# Interface mutations in a nanobody against a STAS protein

A methionine, one of three clustered on a helix, marked the binding site on the target, the sulfate transporter/antisigma-factor antagonist STAS from Bacillota. All structures and binding effects described here were computed, not measured.

Target sequence: MVNRVVPTIKLYDYLIVPIQIELDDTTVEAMQEQILNEIDEKRIKGLIIDVSMVEIIDSYISYTLTETAAMAKMMGCNTVICGIQPTVALTLAQNGG

Starting nanobody (VHH) sequence: EVQLVESGGGLVQAGGSLRLSCAASGFTFRPHLSTWYRQAPGKEREWVAAINGTGKTYYADSVKGRFTISRDNSKNTVYLQMNSLKPEDTAVYYCNVERIRDLGDPDEYWGQGTQVTVSS

Computed backbone of the complex, before any changes:
């Protein structure tokens, strides 16, 4: 029943979200809903959002990504947003609390 | 400055209902992430319900189907309708607002809390 906007990969208790589509207001909101539902359903404890394929991150997309991270943290999930430059796409950077 | 004031708590019998309010002063409740938390004695504070900037609502498993979060922007107020209350819902309930301005850290605001006590 969940609309799938982005691919997701579960690795142990981590959810990896490689964003491979153009994001606009509607798709970024749907992505947030998809991610949060998967975190709840699959008992995810770590979230990695890879934006290395996203060419433009405007203020609304930035706001929604930050909001998604805040909601994931509220649910007990540590979140990292990575891939702003291709050379760092696979480096795990802890954004722990 | 920004202040959040919770109200509507009290003593209620199991199976009863209460409606909590979180009124803001110092800014409007524009579309920001608003969350109700609760803390029972001897327990960690836990999230209960959230309403995001576009109005989408989220609930902890323990309250799904019984609690409803909503927002009235004309009154700068966020509500928590609590139905079918159980003794395990007894806690101090806190209103939380996160102001998200950029990719940096959000500004976080808390109310002082309102006591909810559910008797068996």
């Amino acid at each position: 029943m969940v609309n799938r906007v982005v691919p997701t990969i579960k690795l142990y208790d981590y959810l990896i979200v490689p964003i491979q589509i153009e994001l606009d207001d509607t798709t970024v909101e749907a992505m947030q809903e998809q991610i949060l539902n998967e975190i709840d359903e699959k008992r995810i404890k770590g979230l990695i959002i890879d934006v290395s394929m996203v060419e433009i991150i405007d203020s609304y997309i930035s706001y929604t990504l930050t909001e998604t991270a805040a909601m994931a943290k509220m649910m007990g999930c540590n979140t990292v947003i990575c891939g702003i430059q291709p050379t760092v796409a696979l480096t795990l950077a802890q954004n722990g609390g | 400055e920004v202040q959040l004031v919770e109200s509507g708590g009290g003593l209620v019998q199991a199976g009863g209902s209460l409606r909590l309010s979180c009124a803001a002063s110092g800014f409007t409740f524009r579309p920001h992430l608003s969350t109700w938390y609760r803390q029972a004695p001897g327990k960690e504070r836990e999230w209960v319900a959230a309403i995001n900037g576009t109005g989408k609502t989220y609930y902890a498993d323990s309250v799904k189907g019984r609690f409803t979060i909503s927002r009235d922007n004309s009154k700068n107020t966020v509500y928590l309708q609590m139905n079918s209350l159980k003794p395990e819902d007894t806690a101090v309930y806190y209103c939380n607002v996160e102001r998200i301005r950029d990719l940096g850290d959000p500004d976080e605001y808390w109310g002082q809390g309102t006591q909810v006590t559910v008797s068996s």

Numbering is sequential along each chain and follows no antibody scheme. In the starting model, that methionine, target Met74, lay against binder Thr35, Trp47 and Ala50. Each trial was built on and compared with the reference, the best design up to that point.

## Trial 1

The CDR2 mutation p.Tyr58Glu was predicted to impair binding severely and was discarded. The tyrosine had rested on target Leu36 and Met71, whereas the variant could not be placed reliably on the target. A carboxylate was probably a poor substitute for an aromatic ring against these nonpolar side chains.

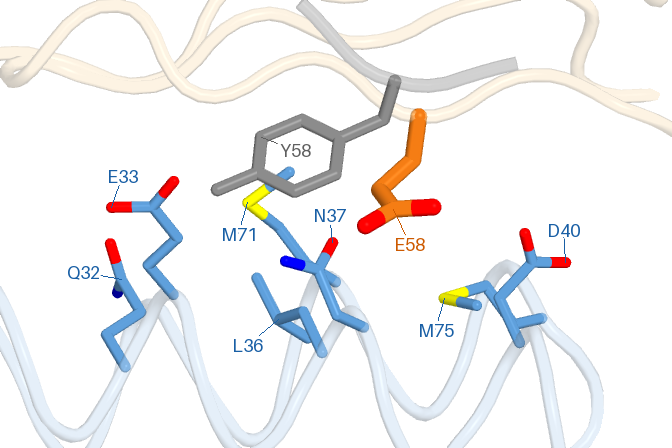
Binder p.Tyr58Glu near target Glu33, Leu36 and Met71, with the old side chain in gray, the new one in orange and target residues in blue. The close-ups each come from a single predicted structure, whose polar contacts are dashed; only those that persist from model to model count as bonds in the text.

## Trial 2

With p.Leu33Gly in CDR1, predicted affinity fell sharply, and the reference stood. Leucine had contacted target Met71, and no dependable binding mode emerged without it. Glycine presumably left the methionine uncovered and may also have loosened the loop.

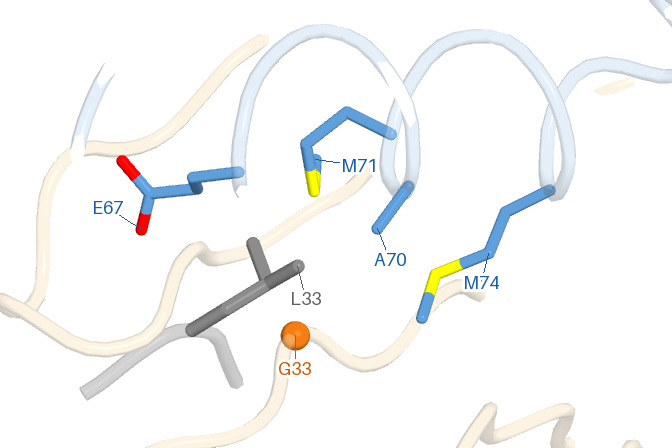
Binder p.Leu33Gly beside target Ala70, Met71 and Met74.

## Trial 3

The variant p.Asn52Asp/p.Leu103Thr was expected to be a much weaker binder and was dropped. In CDR2, Asn52 had hydrogen-bonded to target Gln32 and lain against Glu67 and Met71; in CDR3, Leu103 had contacted target Ser62. The variant's placement was uncertain. Aspartate may have been repelled by Glu67, and threonine offered less nonpolar surface, but the two effects could not be separated.

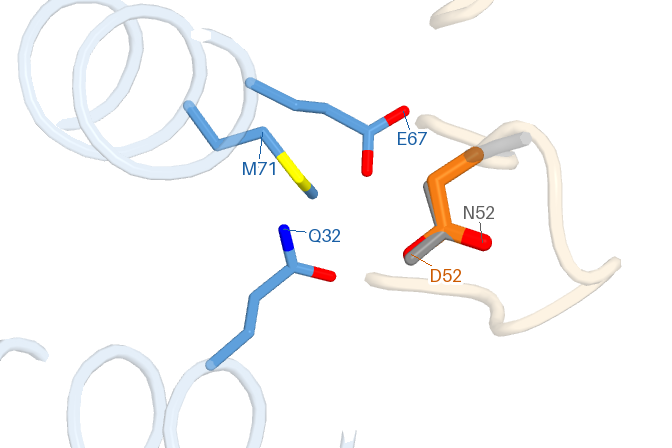
Binder p.Asn52Asp, superimposed on the earlier design's pose, near target Gln32, Glu67 and Met71.

## Trial 4

In CDR3, p.Ile100Ser was expected to reduce affinity greatly and was not kept. Isoleucine had nestled against target Tyr63, Thr66 and Glu67, and the serine variant gave no convincing complex. A small hydroxyl side chain was probably unable to fill the space across these helical turns.

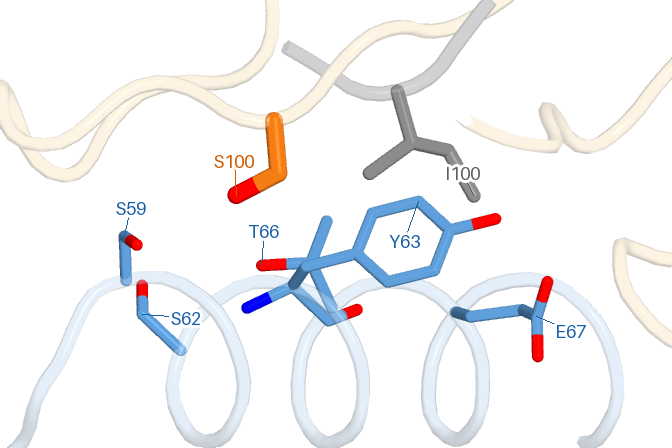
Binder p.Ile100Ser with target Tyr63, Thr66 and Glu67.

## Trial 5

Predicted affinity rose with p.Glu98Lys in CDR3, and this variant became the reference. Both side chains only grazed target Ala70, so direct contacts did not explain the gain. The charge reversal may have suited a site bearing several acidic residues.

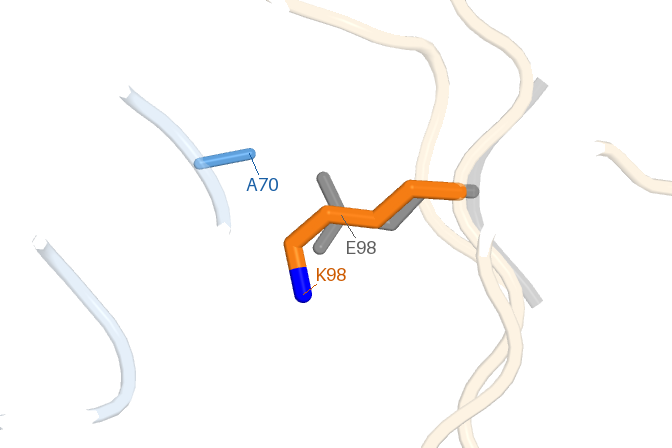
Binder p.Glu98Lys next to target Ala70.

## Trial 6

The CDR2 variant p.Ala50Gly was predicted to bind far more weakly and was rejected. The alanine methyl group had pressed against target Met74, while glycine made no persistent contact. The size of the effect suggested a snug fit around the methionine, although added backbone flexibility could have contributed.

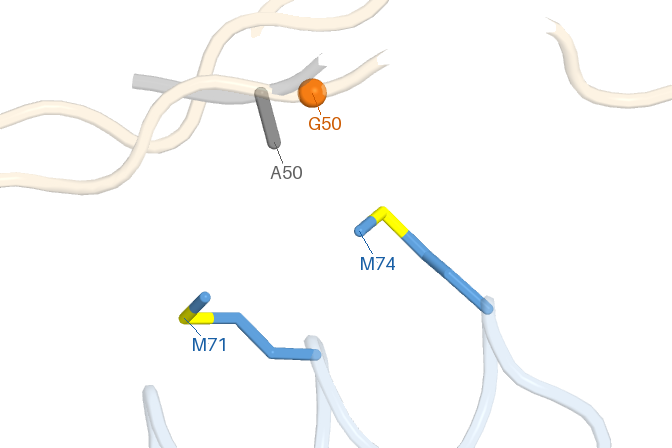
Binder p.Ala50Gly with target Met71 and Met74.

## Trial 7

The CDR3 mutation p.Asp102Gly left predicted affinity essentially unchanged and was not adopted. The hydrogen bond to target Thr66 came from the backbone and survived, which probably explained the tolerance. Elsewhere, binder Thr54 settled against target Glu29.

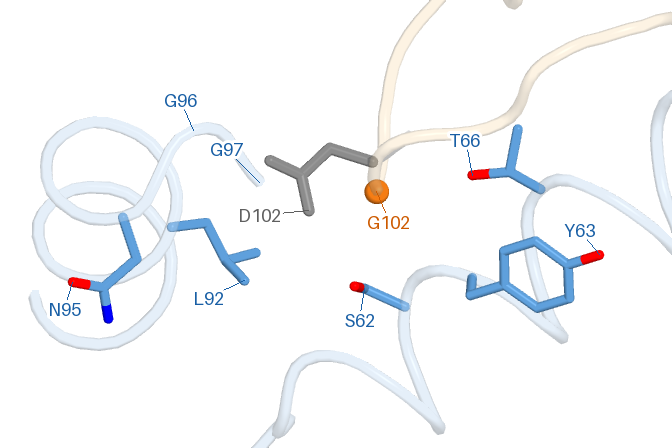
Binder p.Asp102Gly near target Ser62, Tyr63, Thr66 and Leu92.

## Trial 8

Together, p.Thr54Arg/p.Pro106Phe were predicted to improve binding, and both joined p.Glu98Lys in the reference. In CDR2, Thr54 had only brushed target Glu29 and Tyr60. Arginine lay along Glu29, hydrogen-bonded to Gln32 and formed a salt bridge with Glu33. In CDR3, Pro106 had contacted target Thr66, whereas phenylalanine covered Ala69, Ala70 and Lys73.

Binder Pro31, Leu33 and Lys56 also gained packing against target Tyr63, Ala70 and Glu33, respectively. Binder Asn52 lost its contacts with target Gln32 and Met71, and binder Lys64 its salt bridge to target Asp40. A long cation plausibly suited the acidic patch, and a ring the flat alanine surface, but this trial could not divide the credit.

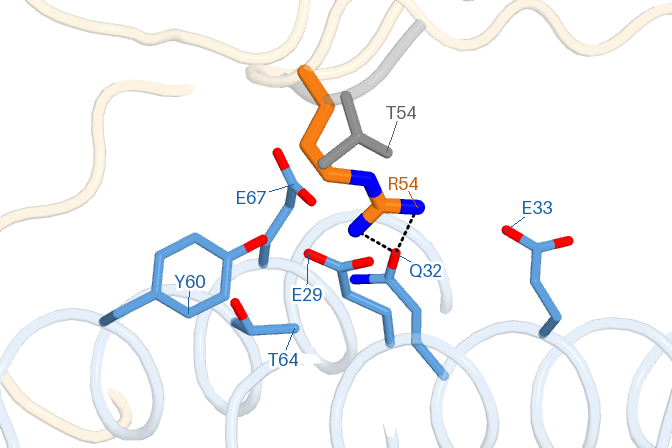
Binder p.Thr54Arg among target Glu29, Gln32, Glu33 and Tyr60.

## Trial 9

With p.His32Leu in CDR1, predicted binding stayed about the same, as did the choice of reference. Histidine had skimmed target Tyr63, while leucine sat against Tyr63, Thr66, Glu67 and Ala70. New contacts also linked binder Leu33, Asn52 and Arg54 to target Met74, Glu67 and Tyr60, respectively. However, binder Pro31 and Arg54 lost their packing against target Tyr63 and Glu29, and binder Gly53 lost its backbone hydrogen bond to Glu67. Gains and losses apparently cancelled.

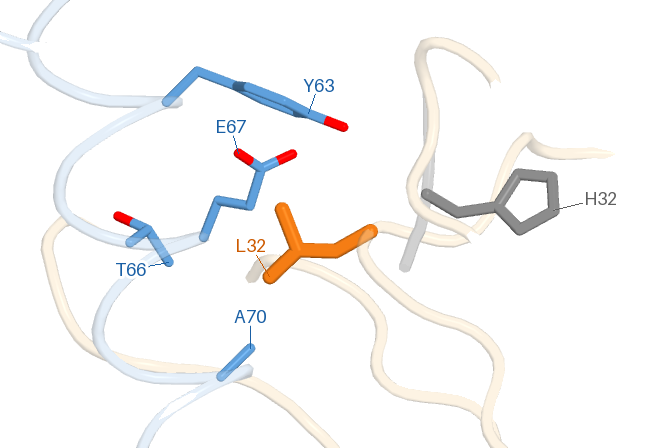
Binder p.His32Leu with target Tyr63, Thr66, Glu67 and Ala70.

## Trial 10

No appreciable change in affinity was predicted for p.Phe29Ser in CDR1, which was not retained. Neither residue engaged the target consistently, which was probably why so large a chemical change mattered so little.

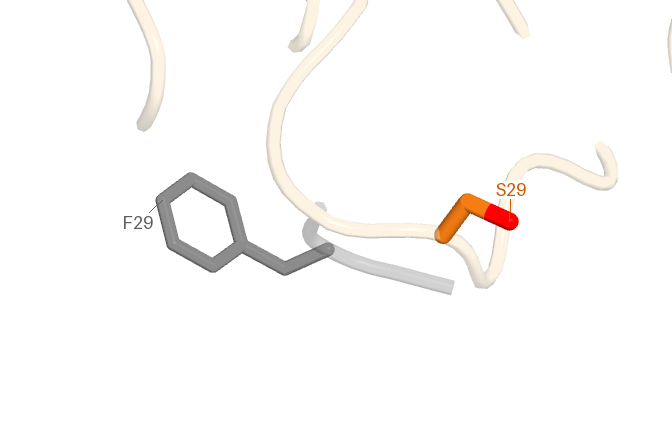
Binder p.Phe29Ser, with the old binder overlaid on the new pose and no target residue close enough to draw.

## Trial 11

The variant p.His32Leu/p.Asn52Thr was predicted to bind about as tightly as the reference and did not replace it. Binder Leu32 again lay across the target helix, with the same losses at binder Pro31, Gly53 and Arg54, although Arg54 picked up target Tyr60 and Tyr63. Threonine preserved the packing of binder position 52 against target Glu67, suggesting that another small, neutral residue could serve in this background.

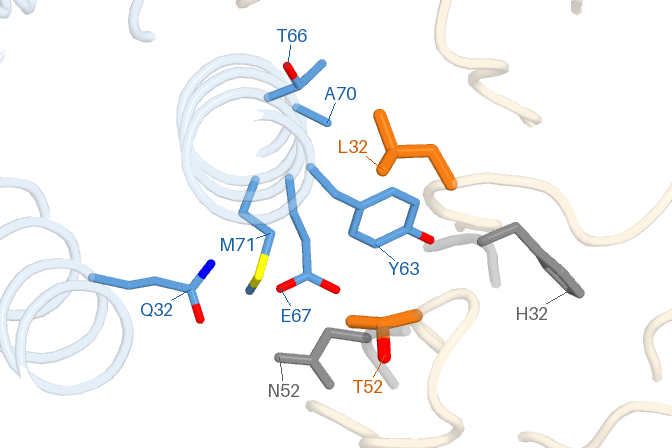
Binder p.His32Leu/p.Asn52Thr near target Gln32, Tyr63, Glu67 and Met71.

## Trial 12

Predicted affinity held level with p.His32Leu/p.Asp102Gly, so the reference was kept. Binder Leu32 made much the same exchange of contacts as before, and Gly102 maintained the backbone hydrogen bond to target Thr66. Two individually neutral mutations thus remained neutral together.

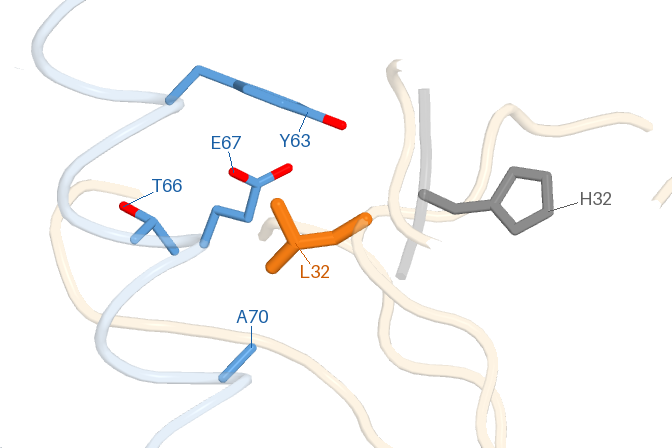
Binder p.His32Leu alongside target Tyr63, Thr66, Glu67 and Ala70.

## Trial 13

Applied to the current reference, p.Leu33Gly was again expected to give a much weaker binder and was discarded. Leucine had covered target Ala70 and Met71, while glycine made only glancing contact with Tyr63 and Glu67. Binder Pro31 also lost its packing against target Tyr63, and binder Tyr58 its hydrogen bond and packing with target Glu33. The leucine therefore seemed to help seat both CDR1 and CDR2.

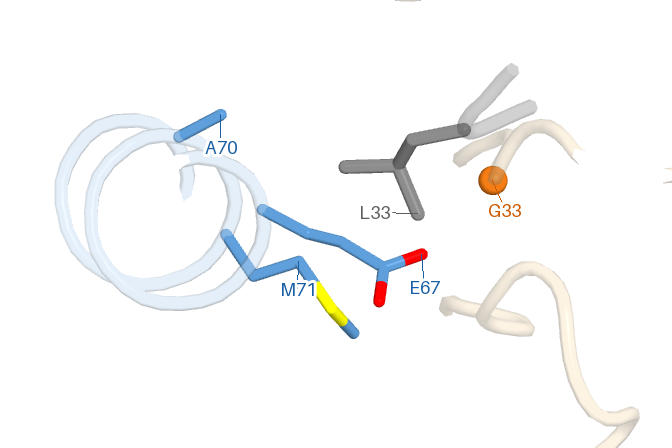
Binder p.Leu33Gly with target Glu67, Ala70 and Met71.

## Trial 14

The CDR2 mutation p.Arg54Met was expected to reduce affinity, and arginine was retained. Methionine lost the hydrogen bond to target Gln32 and the salt bridge to Glu33, and scarcely reached Glu29 and Tyr60. Binder Lys98 also lost its packing against target Lys73. Because methionine is long but uncharged, the result pointed to a role for arginine's charged, hydrogen-bonding tip.

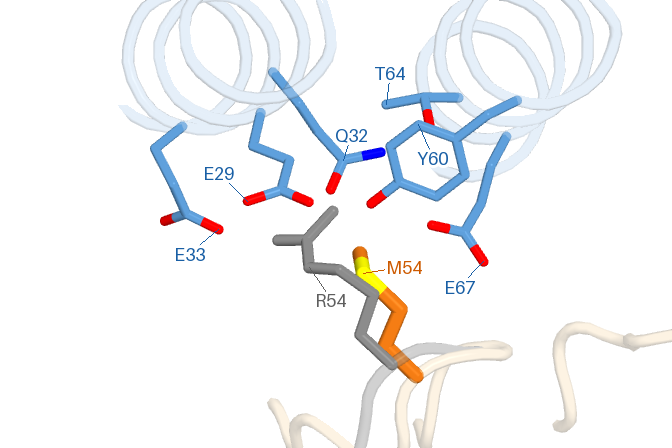
Binder p.Arg54Met near target Glu29, Gln32, Glu33 and Tyr60.

## Trial 15

The pair p.His32Leu/p.Lys56Arg made little difference to predicted binding and was not carried forward. Binder Leu32 repeated its earlier exchange of contacts. In CDR2, Lys56 had formed a salt bridge with target Glu33, whereas arginine found no lasting partner. That bridge appeared dispensable here, perhaps because binder Arg54 also paired with Glu33.

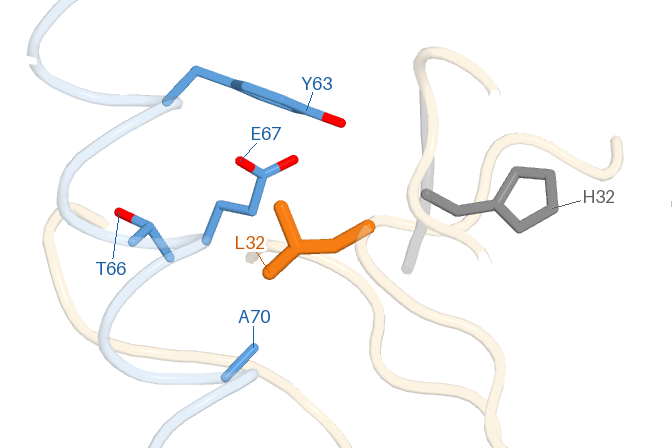
Binder p.His32Leu beside target Tyr63, Thr66, Glu67 and Ala70.

## Trial 16

Predicted affinity fell with p.Asn52Thr/p.Asp102Gly, and the reference stood. Binder Thr52 still contacted target Glu67, and Gly102 kept its backbone bond to target Thr66. Elsewhere, binder Lys56 and Tyr58 lost packing against target Glu33, and Tyr58 its hydrogen bond too, while Arg54 gained a salt bridge to target Glu29. Each mutation had been tolerated in other backgrounds, so the cost may have come from a joint shift of CDR2.

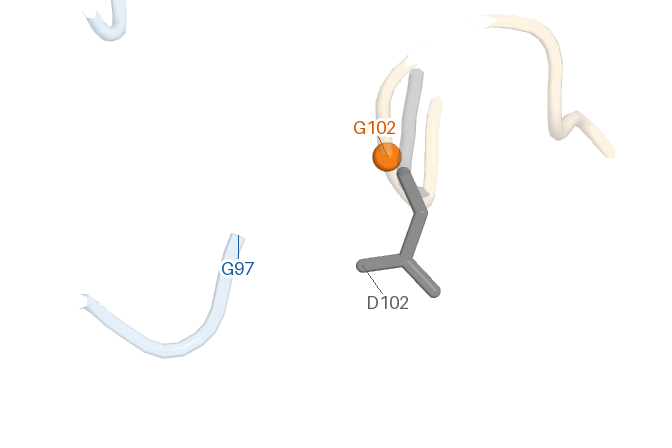
Binder p.Asp102Gly with target Gly97.

## Final design

The best design came from trial 8 and carried p.Thr54Arg/p.Glu98Lys/p.Pro106Phe. It was predicted to bind far more tightly than the starting nanobody, and its interface was modelled with confidence.

Final sequence: EVQLVESGGGLVQAGGSLRLSCAASGFTFRPHLSTWYRQAPGKEREWVAAINGRGKTYYADSVKGRFTISRDNSKNTVYLQMNSLKPEDTAVYYCNVKRIRDLGDFDEYWGQGTQVTVSS

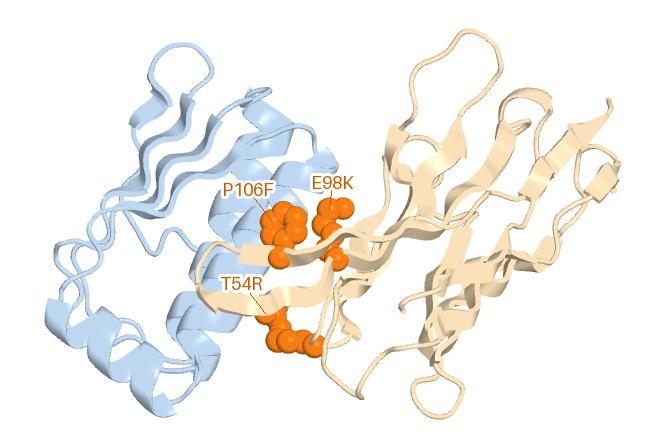
The whole final complex, with the target in pale blue, the binder in pale orange and the side chains that differ from the start as orange spheres.

## What the target wants from a binder

The predictions favored close nonpolar packing along the methionine-bearing helix: binder Leu33 and an aromatic Tyr58 against target Met71, the methyl group of Ala50 against target Met74, and a branched Ile100 across target Tyr63, Thr66 and Glu67. In the final model, binder Leu103 also reached target Leu65, Ile81, Ile84 and Leu92, although its contribution was never isolated.

Around this core, they favored positive charge, with binder Arg54 facing target Glu29, Gln32 and Glu33, and lysine in place of glutamate at binder position 98. Binder Phe106 fitted over target Ala69 and Ala70, but was introduced only alongside Arg54.

The predictions argued against glycine at binder positions 33 and 50, serine at 100, an uncharged methionine at 54, and acidic residues at 58 and possibly 52. Binder positions 29, 32 and 102 tolerated the single changes tried, but tolerated mutations did not always combine safely, and added contacts brought no predicted benefit at position 32, where others were lost in exchange.